# Mutations in a minibinder against a Nicotiana SKP1-like protein

The target is an SKP1-like protein from Nicotiana.

Target sequence: MAEAASSTTEKKFLTLKSSHGDEFELEESIAIQSVIIKNMVEDGCSSSVIPLSNVDTETLIKIIDYLKMHSSTSSNEEEIENFDKEFVSIGFKTIFKILEAANFLDINNLLEMCAEAVANRIKNKTPEAV

Starting binder sequence: SLLEELIKLLEELAENPDYDEDMLQLLTFLYVASKYNKKIRKIYKKFVEKYEISESEFKIIRRIAEHLAKEDEEEILESAIELVRKIIRKRRQ

Computed backbone of the complex, before any changes:
Amino acid sequence: MAEAASSTTEKKFLTLKSSHGDEFELEESIAIQSVIIKNMVEDGCSSSVIPLSNVDTETLIKIIDYLKMHSSTSSNEEEIENFDKEFVSIGFKTIFKILEAANFLDINNLLEMCAEAVANRIKNKTPEAV
Amino acid sequence: SLLEELIKLLEELAENPDYDEDMLQLLTFLYVASKYNKKIRKIYKKFVEKYEISESEFKIIRRIAEHLAKEDEEEILESAIELVRKIIRKRRQ
């Protein structure tokens, strides 16, 4: 009885390939948070493998984690806020690579979050603790 | 003034330092400060050329700087001065 109502939506997947050749499968619905990927899908020009020659494996993993968290309808605002705080608690070089990848992929929410985090980090002159 | 102090410190930054995290942060401050002063803008452009900053890196620096530019000019200059002093001290060690 519940059976017939559950499977009308077909999930489509894409494969993202890092600059190191590592491949990651990602649901299309998650991947289209990137405007670049969304345009490829809408134009019907995308292959099942999308090479990202300027995004290394470590950076791509972090971006995929971000996209999954921010596409989830089951995550509440507190879970997302905690994820975002942890996400930007990384080294300056690593976050800059993420900024470059987010700019290339046109993931504006990620770009703005990381840019603001970097700006806050470098302008902070928090007095030293006693 | 803070502008004059920053310019003096930038000129004391003899020999270009290595392109590292501190230098990247400094370039971000200098992007903002270059809007306040023509001499700082010349120094900033020389660093961008010297380090061969790519177009994508430049766009990222600009995007970060746009968040910084929401701050008071005095705070921006004080932070940049502190950072240049840090870089100068690292070279003396």

All structures, and all gains, losses and ties in binding, are computed rather than measured.

## Lys38Ser + His67Phe + Leu68Phe

Introduced into the starting binder, these mutations are a predicted improvement, and the mutant becomes the parent sequence. In helix 4, Phe67 gives up histidine's hydrogen bond to target Glu112 but adds contact with target Ala119 and a backbone hydrogen bond to target Lys123. The adjacent loop residue, Phe68, keeps leucine's partners, while position 38 makes no lasting contact. The aromatic rings plausibly cover the target helix better, though neither is tested alone.

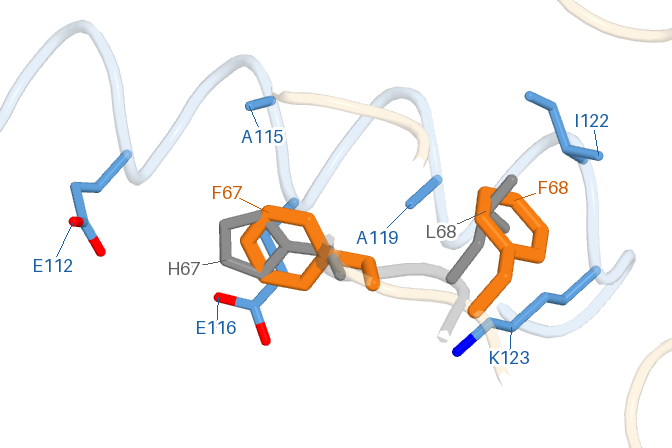
His67Phe + Leu68Phe near target Glu112, Ala119 and Lys123, with old side chains gray, new ones orange and target residues blue. Dashes in these pictures mark polar contacts in a single prediction; the discussion ignores those that don't recur across predictions.

## Glu57Asp + Lys59Ser

Swapped into the parent sequence, this helix 4 pair impairs predicted binding. The shorter Asp57 no longer reaches target Phe96 yet stays near the like charge of target Glu100, apparently losing packing without escaping repulsion. Position 59 only grazes the target with either side chain.

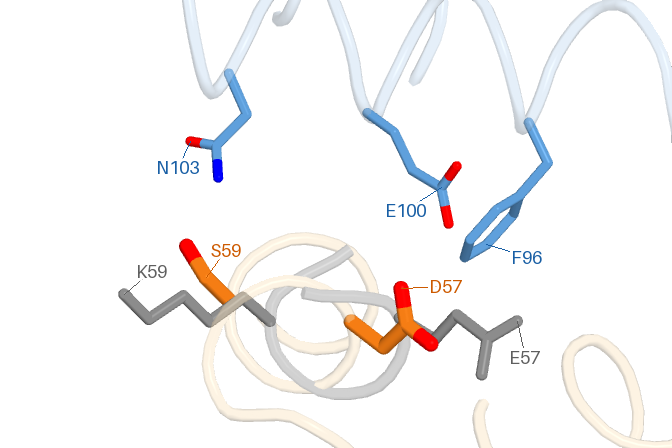
Glu57Asp + Lys59Ser with target Phe96, Glu100 and Asn103.

## Leu2Lys + Leu24Arg + Gln25Glu

Between the parent sequence and this mutant, the better predicted binder is the parent. Leu24, in helix 2, lies against target Phe92 and Phe96, whereas arginine keeps only Phe96. Glu25 retains glutamine's contact with target Phe92, and position 2 stays off the interface. Two new charges beside these rings may suit them poorly.

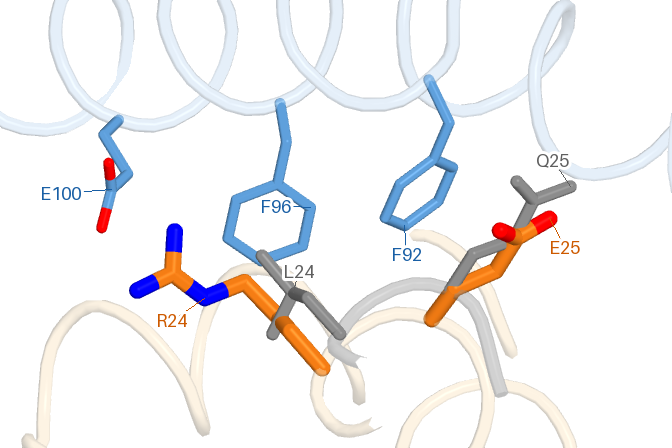
Leu24Arg + Gln25Glu with target Phe92, Phe96 and Glu100.

## Leu24Arg + Phe67His

Together, these mutations are a computed setback. Arg24 again loses target Phe92, although it now forms a salt bridge with target Glu100. His67 regains the hydrogen bond to target Glu112 but leaves target Ala115. The polar gains seem not to repay the lost nonpolar contact.

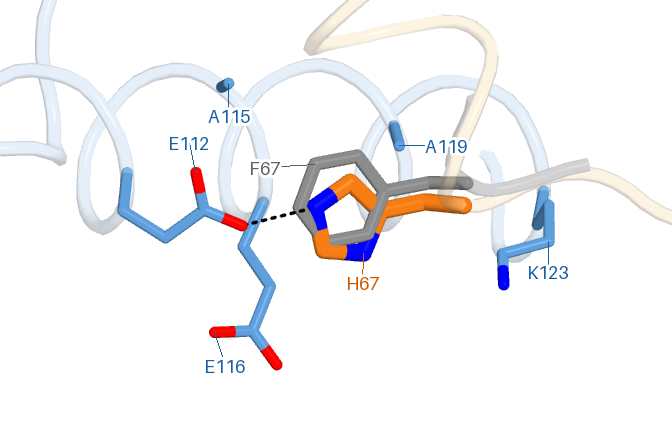
Phe67His with target Glu112, Ala115 and Ala119.

## Phe67His + Asp72Pro

This change sharply impairs predicted binding. His67 keeps phenylalanine's partners, but Pro72 loses aspartate's packing and salt bridge with target Lys123, which binder Glu75 also releases. Proline lacks both a charge and a backbone hydrogen-bond donor, so it may also unsettle helix 5.

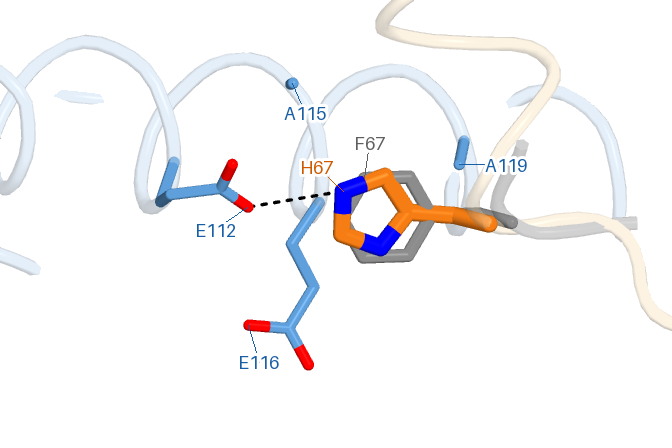
Phe67His with target Glu112, Ala115, Glu116 and Ala119.

## Gln25Met + Phe67His

Of the two designs, the parent sequence is expected to bind better. Met25 extends from target Phe92 to Phe96 and Ile122, and His67 keeps phenylalanine's partners without bonding to target Glu112. Binder Ile60 loses target Asn103, but the contacts do not clearly explain the decline.

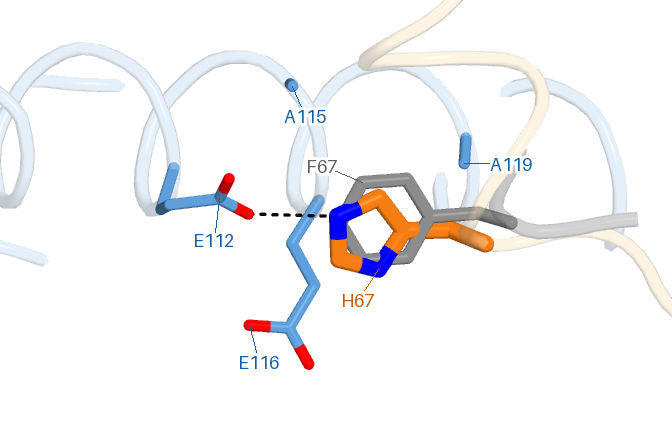
Phe67His beside target Glu112, Ala115 and Glu116.

## Leu24Lys + Gln25Met + Phe68Leu

In this binder, the trio is predicted to be neutral, so the parent sequence stays. Lys24 loses target Phe92 and Leu68 loses target Lys123, while Met25 again spans target Phe92, Phe96 and Ile122. Methionine's flexible, nonpolar chain may offset the losses.

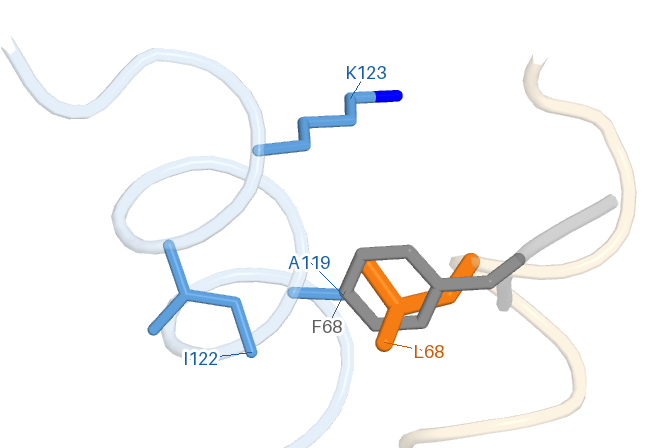
Phe68Leu with target Ala119, Ile122 and Lys123.

## Thr28Ile + Phe67His

Swapping in this pair leaves computed binding about the same, and it is not kept. In helix 2, Ile28 rests against target Ile122, which threonine only skims. His67 bonds to target Glu112 but loses target Ala119 and Lys123. The added nonpolar contact may compensate for the smaller ring.

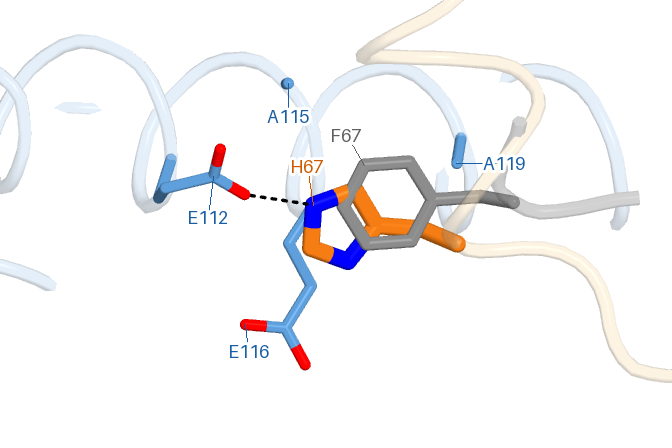
Phe67His near target Glu112, Glu116 and Ala119.

## Gln25Met + Phe29Ile

Here the better predicted binder is the mutant, which becomes the parent sequence. Met25 adds target Ile122 to glutamine's contact with Phe92, and Ile29 keeps phenylalanine's contact with that same isoleucine. The salt bridge to target Lys123 passes from binder Asp72 to Glu71. The helix 2 pair may fit this hydrophobic patch better, but methionine has brought no net gain in other combinations.

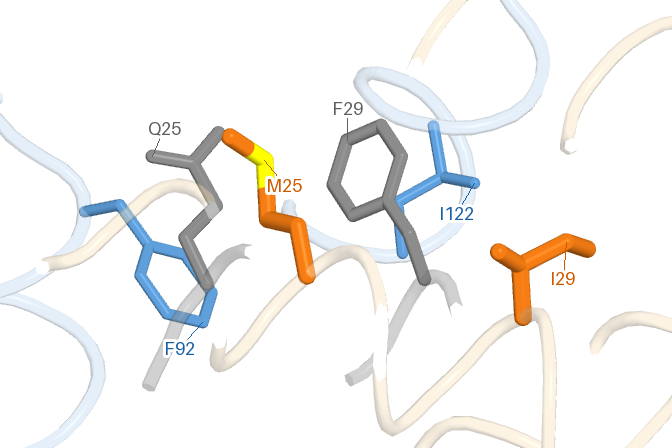
Gln25Met + Phe29Ile with target Phe92 and Ile122.

## Glu21Gln + Ile64Leu

These mutations are a large predicted setback. Glu21, in helix 2, touches target Phe92 and Lys93 and hydrogen-bonds to the Phe92 backbone; glutamine exchanges all this for target Phe96. In helix 4, Leu64 keeps target Ala115 and Val118 but loses Leu99 and Ala119. Side-chain branching may matter here, although either mutation could be responsible.

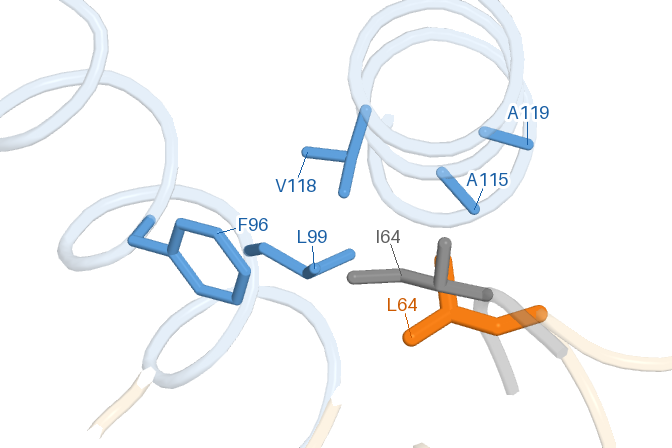
Ile64Leu with target Leu99, Ala115, Val118 and Ala119.

## Phe68Met + Glu78His

Placed in the parent sequence, this pair weakens modelled binding. Met68 keeps target Ala119 and Ile122 but loses Lys123, whose long aliphatic stem may favor a broad ring. Position 78, in helix 5, engages the target in neither form.

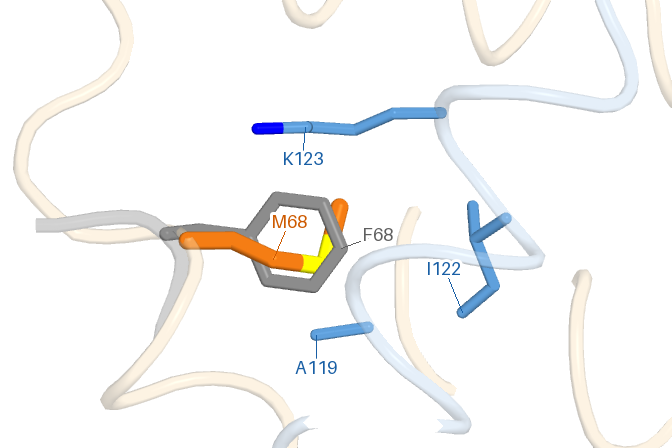
Phe68Met with target Ala119, Ile122 and Lys123.

## Ile29Tyr + Arg63Thr + Glu78Tyr

The parent sequence is by far the better predicted binder. Thr63, in helix 4, keeps target Leu111 and gains Ala115, but loses arginine's hydrogen bond to target Asn108. Tyr29 still meets target Ile122, and Tyr78 only brushes target Pro127. Losing a long, positive side chain near target Glu112 is one plausible cost.

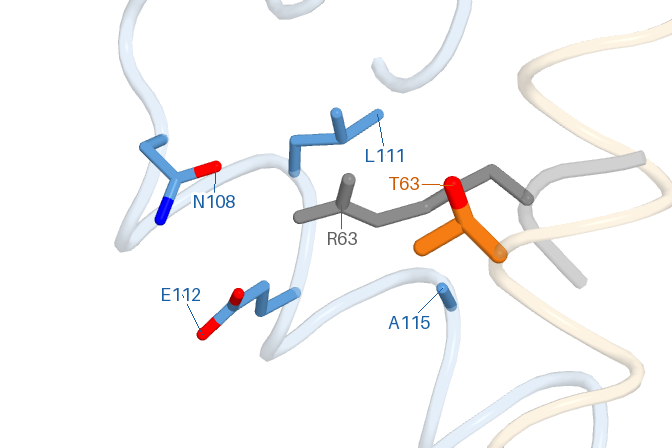
Arg63Thr with target Asn108, Leu111, Glu112 and Ala115.

## Ile60Glu + Ser79Gln

Introduced together, these mutations are a major computed setback. Ile60, in helix 4, nestles among target Phe96, Leu99, Glu100 and Asn103; glutamate keeps only Leu99 and Glu100. A carboxylate between a hydrophobic residue and another acid is probably costly, and Gln79's firmer contact with target Lys123 does not rescue the mutant.

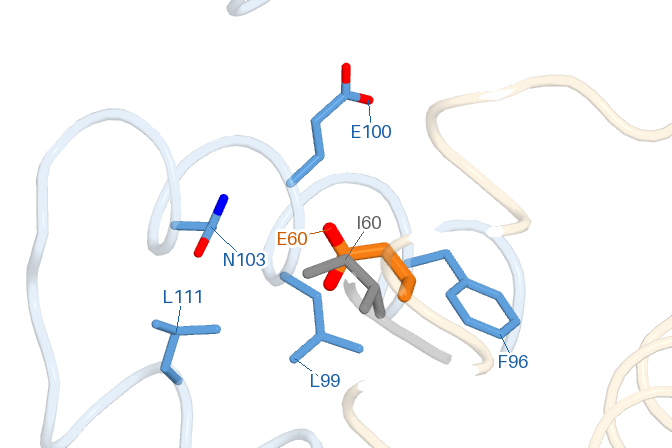
Ile60Glu with target Phe96, Leu99, Glu100 and Asn103.

## Leu2Lys + Leu9Glu + Asp22Glu

This change boosts predicted binding and is carried into the parent sequence. None of these positions, in helices 1 and 2, holds a contact with the target before or after, so the effect is presumably indirect. Elsewhere, binder Ile61 meets target Phe96, binder Ser79 hydrogen-bonds to the backbone of target Ile122, and binder Asp72 recovers the salt bridge from Glu71.

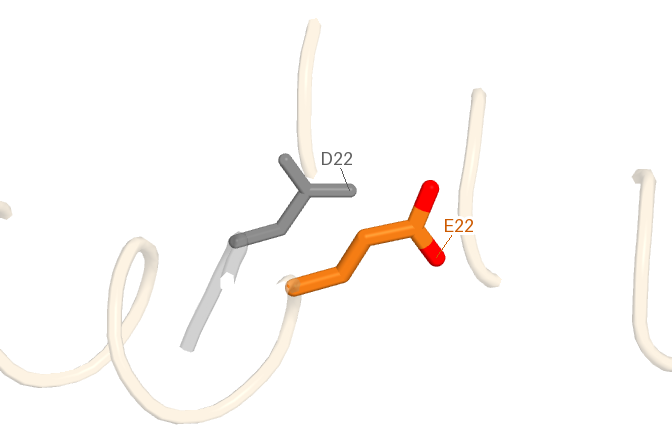
Asp22Glu, with no target residue close enough to be drawn.

## Thr28Ile + Val32Ala + Lys59Arg

Against this mutant, the parent sequence is expected to bind far better. Ile28 and Arg59 lose their predecessors' marginal contacts, and Ala32 only skims target Phe96. The binder shifts, breaking hydrogen bonds from its Glu21 to the target backbone and from its Ser56 to target Glu100. Since Thr28Ile is tolerated in another combination, the cause may lie with its companions or the changed background.

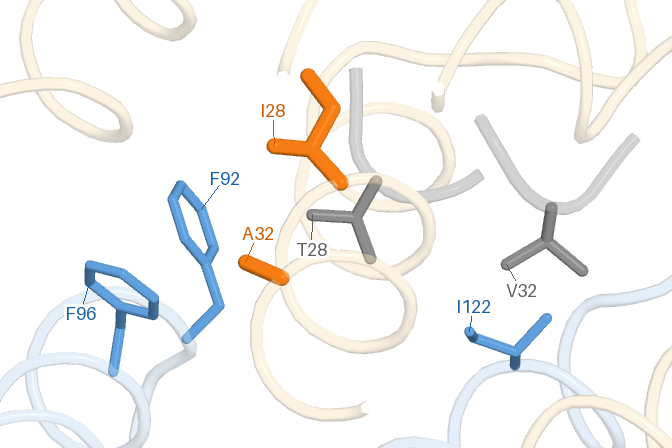
Thr28Ile + Val32Ala with target Phe92, Phe96 and Ile122.

## Thr28Gly + Phe68Met + Glu75Ala

In this binder, these mutations are a severe predicted setback. The complex cannot be modelled reliably, so the new contacts are unknown. Glycine may destabilize helix 2, while the other mutations remove a ring and a charge near target Ile122 and Lys123.

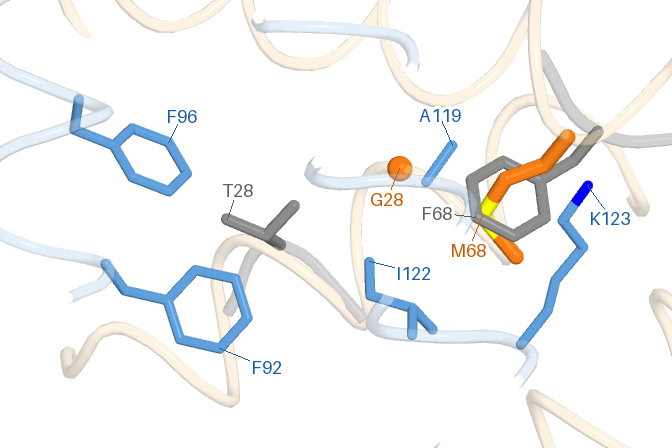
Thr28Gly + Phe68Met with target Phe92, Phe96, Ile122 and Lys123.

## Ile64Val + Phe67His + Phe68Leu

Swapped in together, these mutations greatly impair computed binding. Val64 and Leu68 keep their partners, while His67 trades target Ala119 and Lys123 for the Glu112 hydrogen bond. Binder Glu57 and Ile60 also lose contacts. Shrinking three neighboring side chains probably loosens the fit against the target helix.

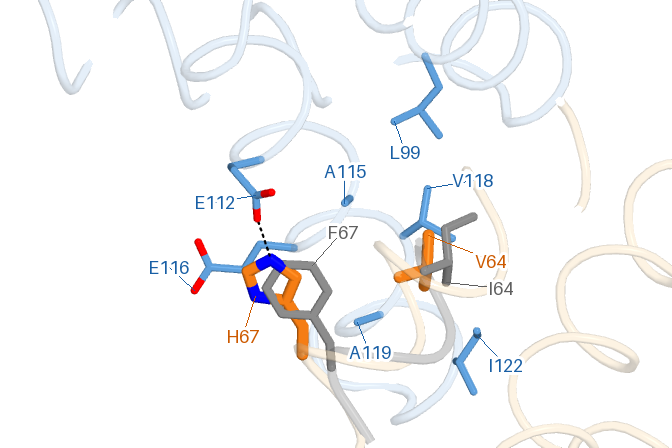
Ile64Val + Phe67His with target Glu112, Ala115, Val118 and Ala119.

## Glu57Asn + Phe67Tyr + Glu82Leu

Of the two, the better predicted binder is the parent sequence. Asn57 loses target Phe96, as aspartate does, suggesting that length matters here. Tyr67 preserves phenylalanine's contacts, and Leu82 gives up only a faint contact with target Lys125. Binder Glu21 and Ser56 also lose hydrogen bonds to the target.

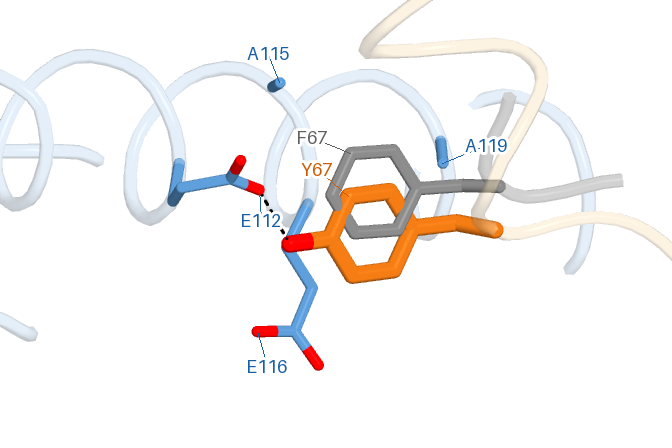
Phe67Tyr with target Glu112, Ala115, Glu116 and Ala119.

## Lys59Arg + Ser79Thr

This pair is a predicted setback. In helix 5, Thr79 exchanges serine's hydrogen bond to the target Ile122 backbone for one to target Lys125. Arg59, like lysine, only grazes target Asn103. Binder Glu21 and Ser56 lose their hydrogen bonds, as in the other Lys59Arg mutant, which may explain the decline.

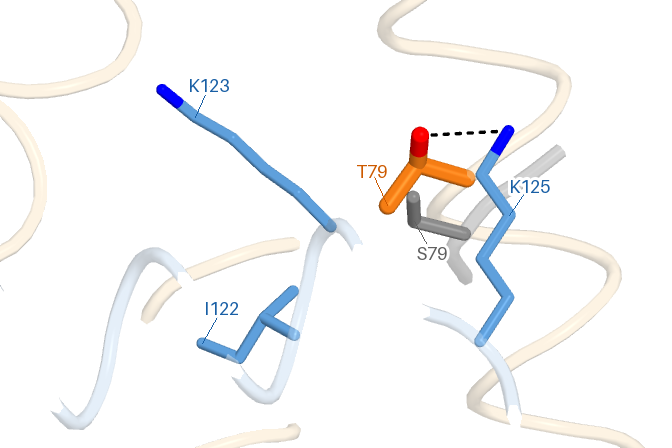
Ser79Thr with target Ile122, Lys123 and Lys125, the old binder laid onto the new pose.

## The resulting design

The best design carries Leu2Lys + Leu9Glu + Asp22Glu + Gln25Met + Phe29Ile + Lys38Ser + His67Phe + Leu68Phe. It is predicted to bind far better than the starting binder, with a confidently modelled interface.

Final sequence: SKLEELIKELEELAENPDYDEEMLMLLTILYVASKYNSKIRKIYKKFVEKYEISESEFKIIRRIAEFFAKEDEEEILESAIELVRKIIRKRRQ

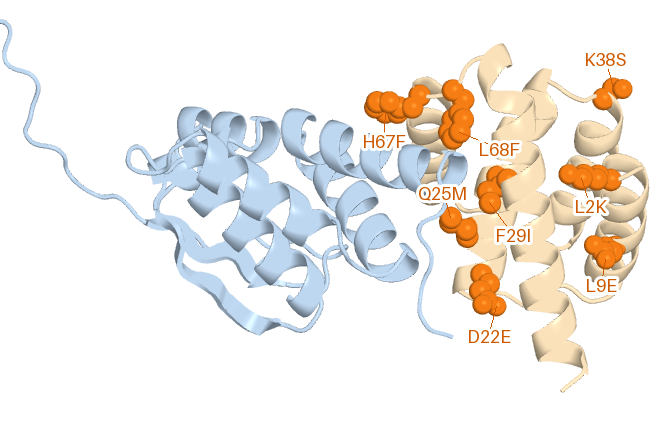
The whole final complex, with the target pale blue, the binder pale orange and side chains that differ from the start as orange spheres.

## What this target asks of a binder

The predictions favor nonpolar side chains at the center of the interface, though every inference rests on combined mutations. In binder helix 2, Leu24 and Met25 cover target Phe92, and Ile29 meets target Ile122. In binder helix 4, Ile60 sits against target Phe96 and Leu99, and Ile64 against target Ala115, Val118 and Ala119. Phenylalanines at binder positions 67 and 68 continue along the target helix to Lys123.

At the margins, the favored binder residues are Glu21 and Ser79 for bonds to the target backbone, Ser56 for target Glu100, a long Glu57 for target Phe96, Arg63 for target Glu112 and an acid near target Lys123.

The predictions discourage charge at binder positions 24 and 60, shorter side chains at 57 and 63, replacing Ile64, and glycine or proline in the contacting helices. Histidine at 67 and charge at 24 at best break even, suggesting that a new polar bond is a poor exchange for nonpolar coverage on this surface.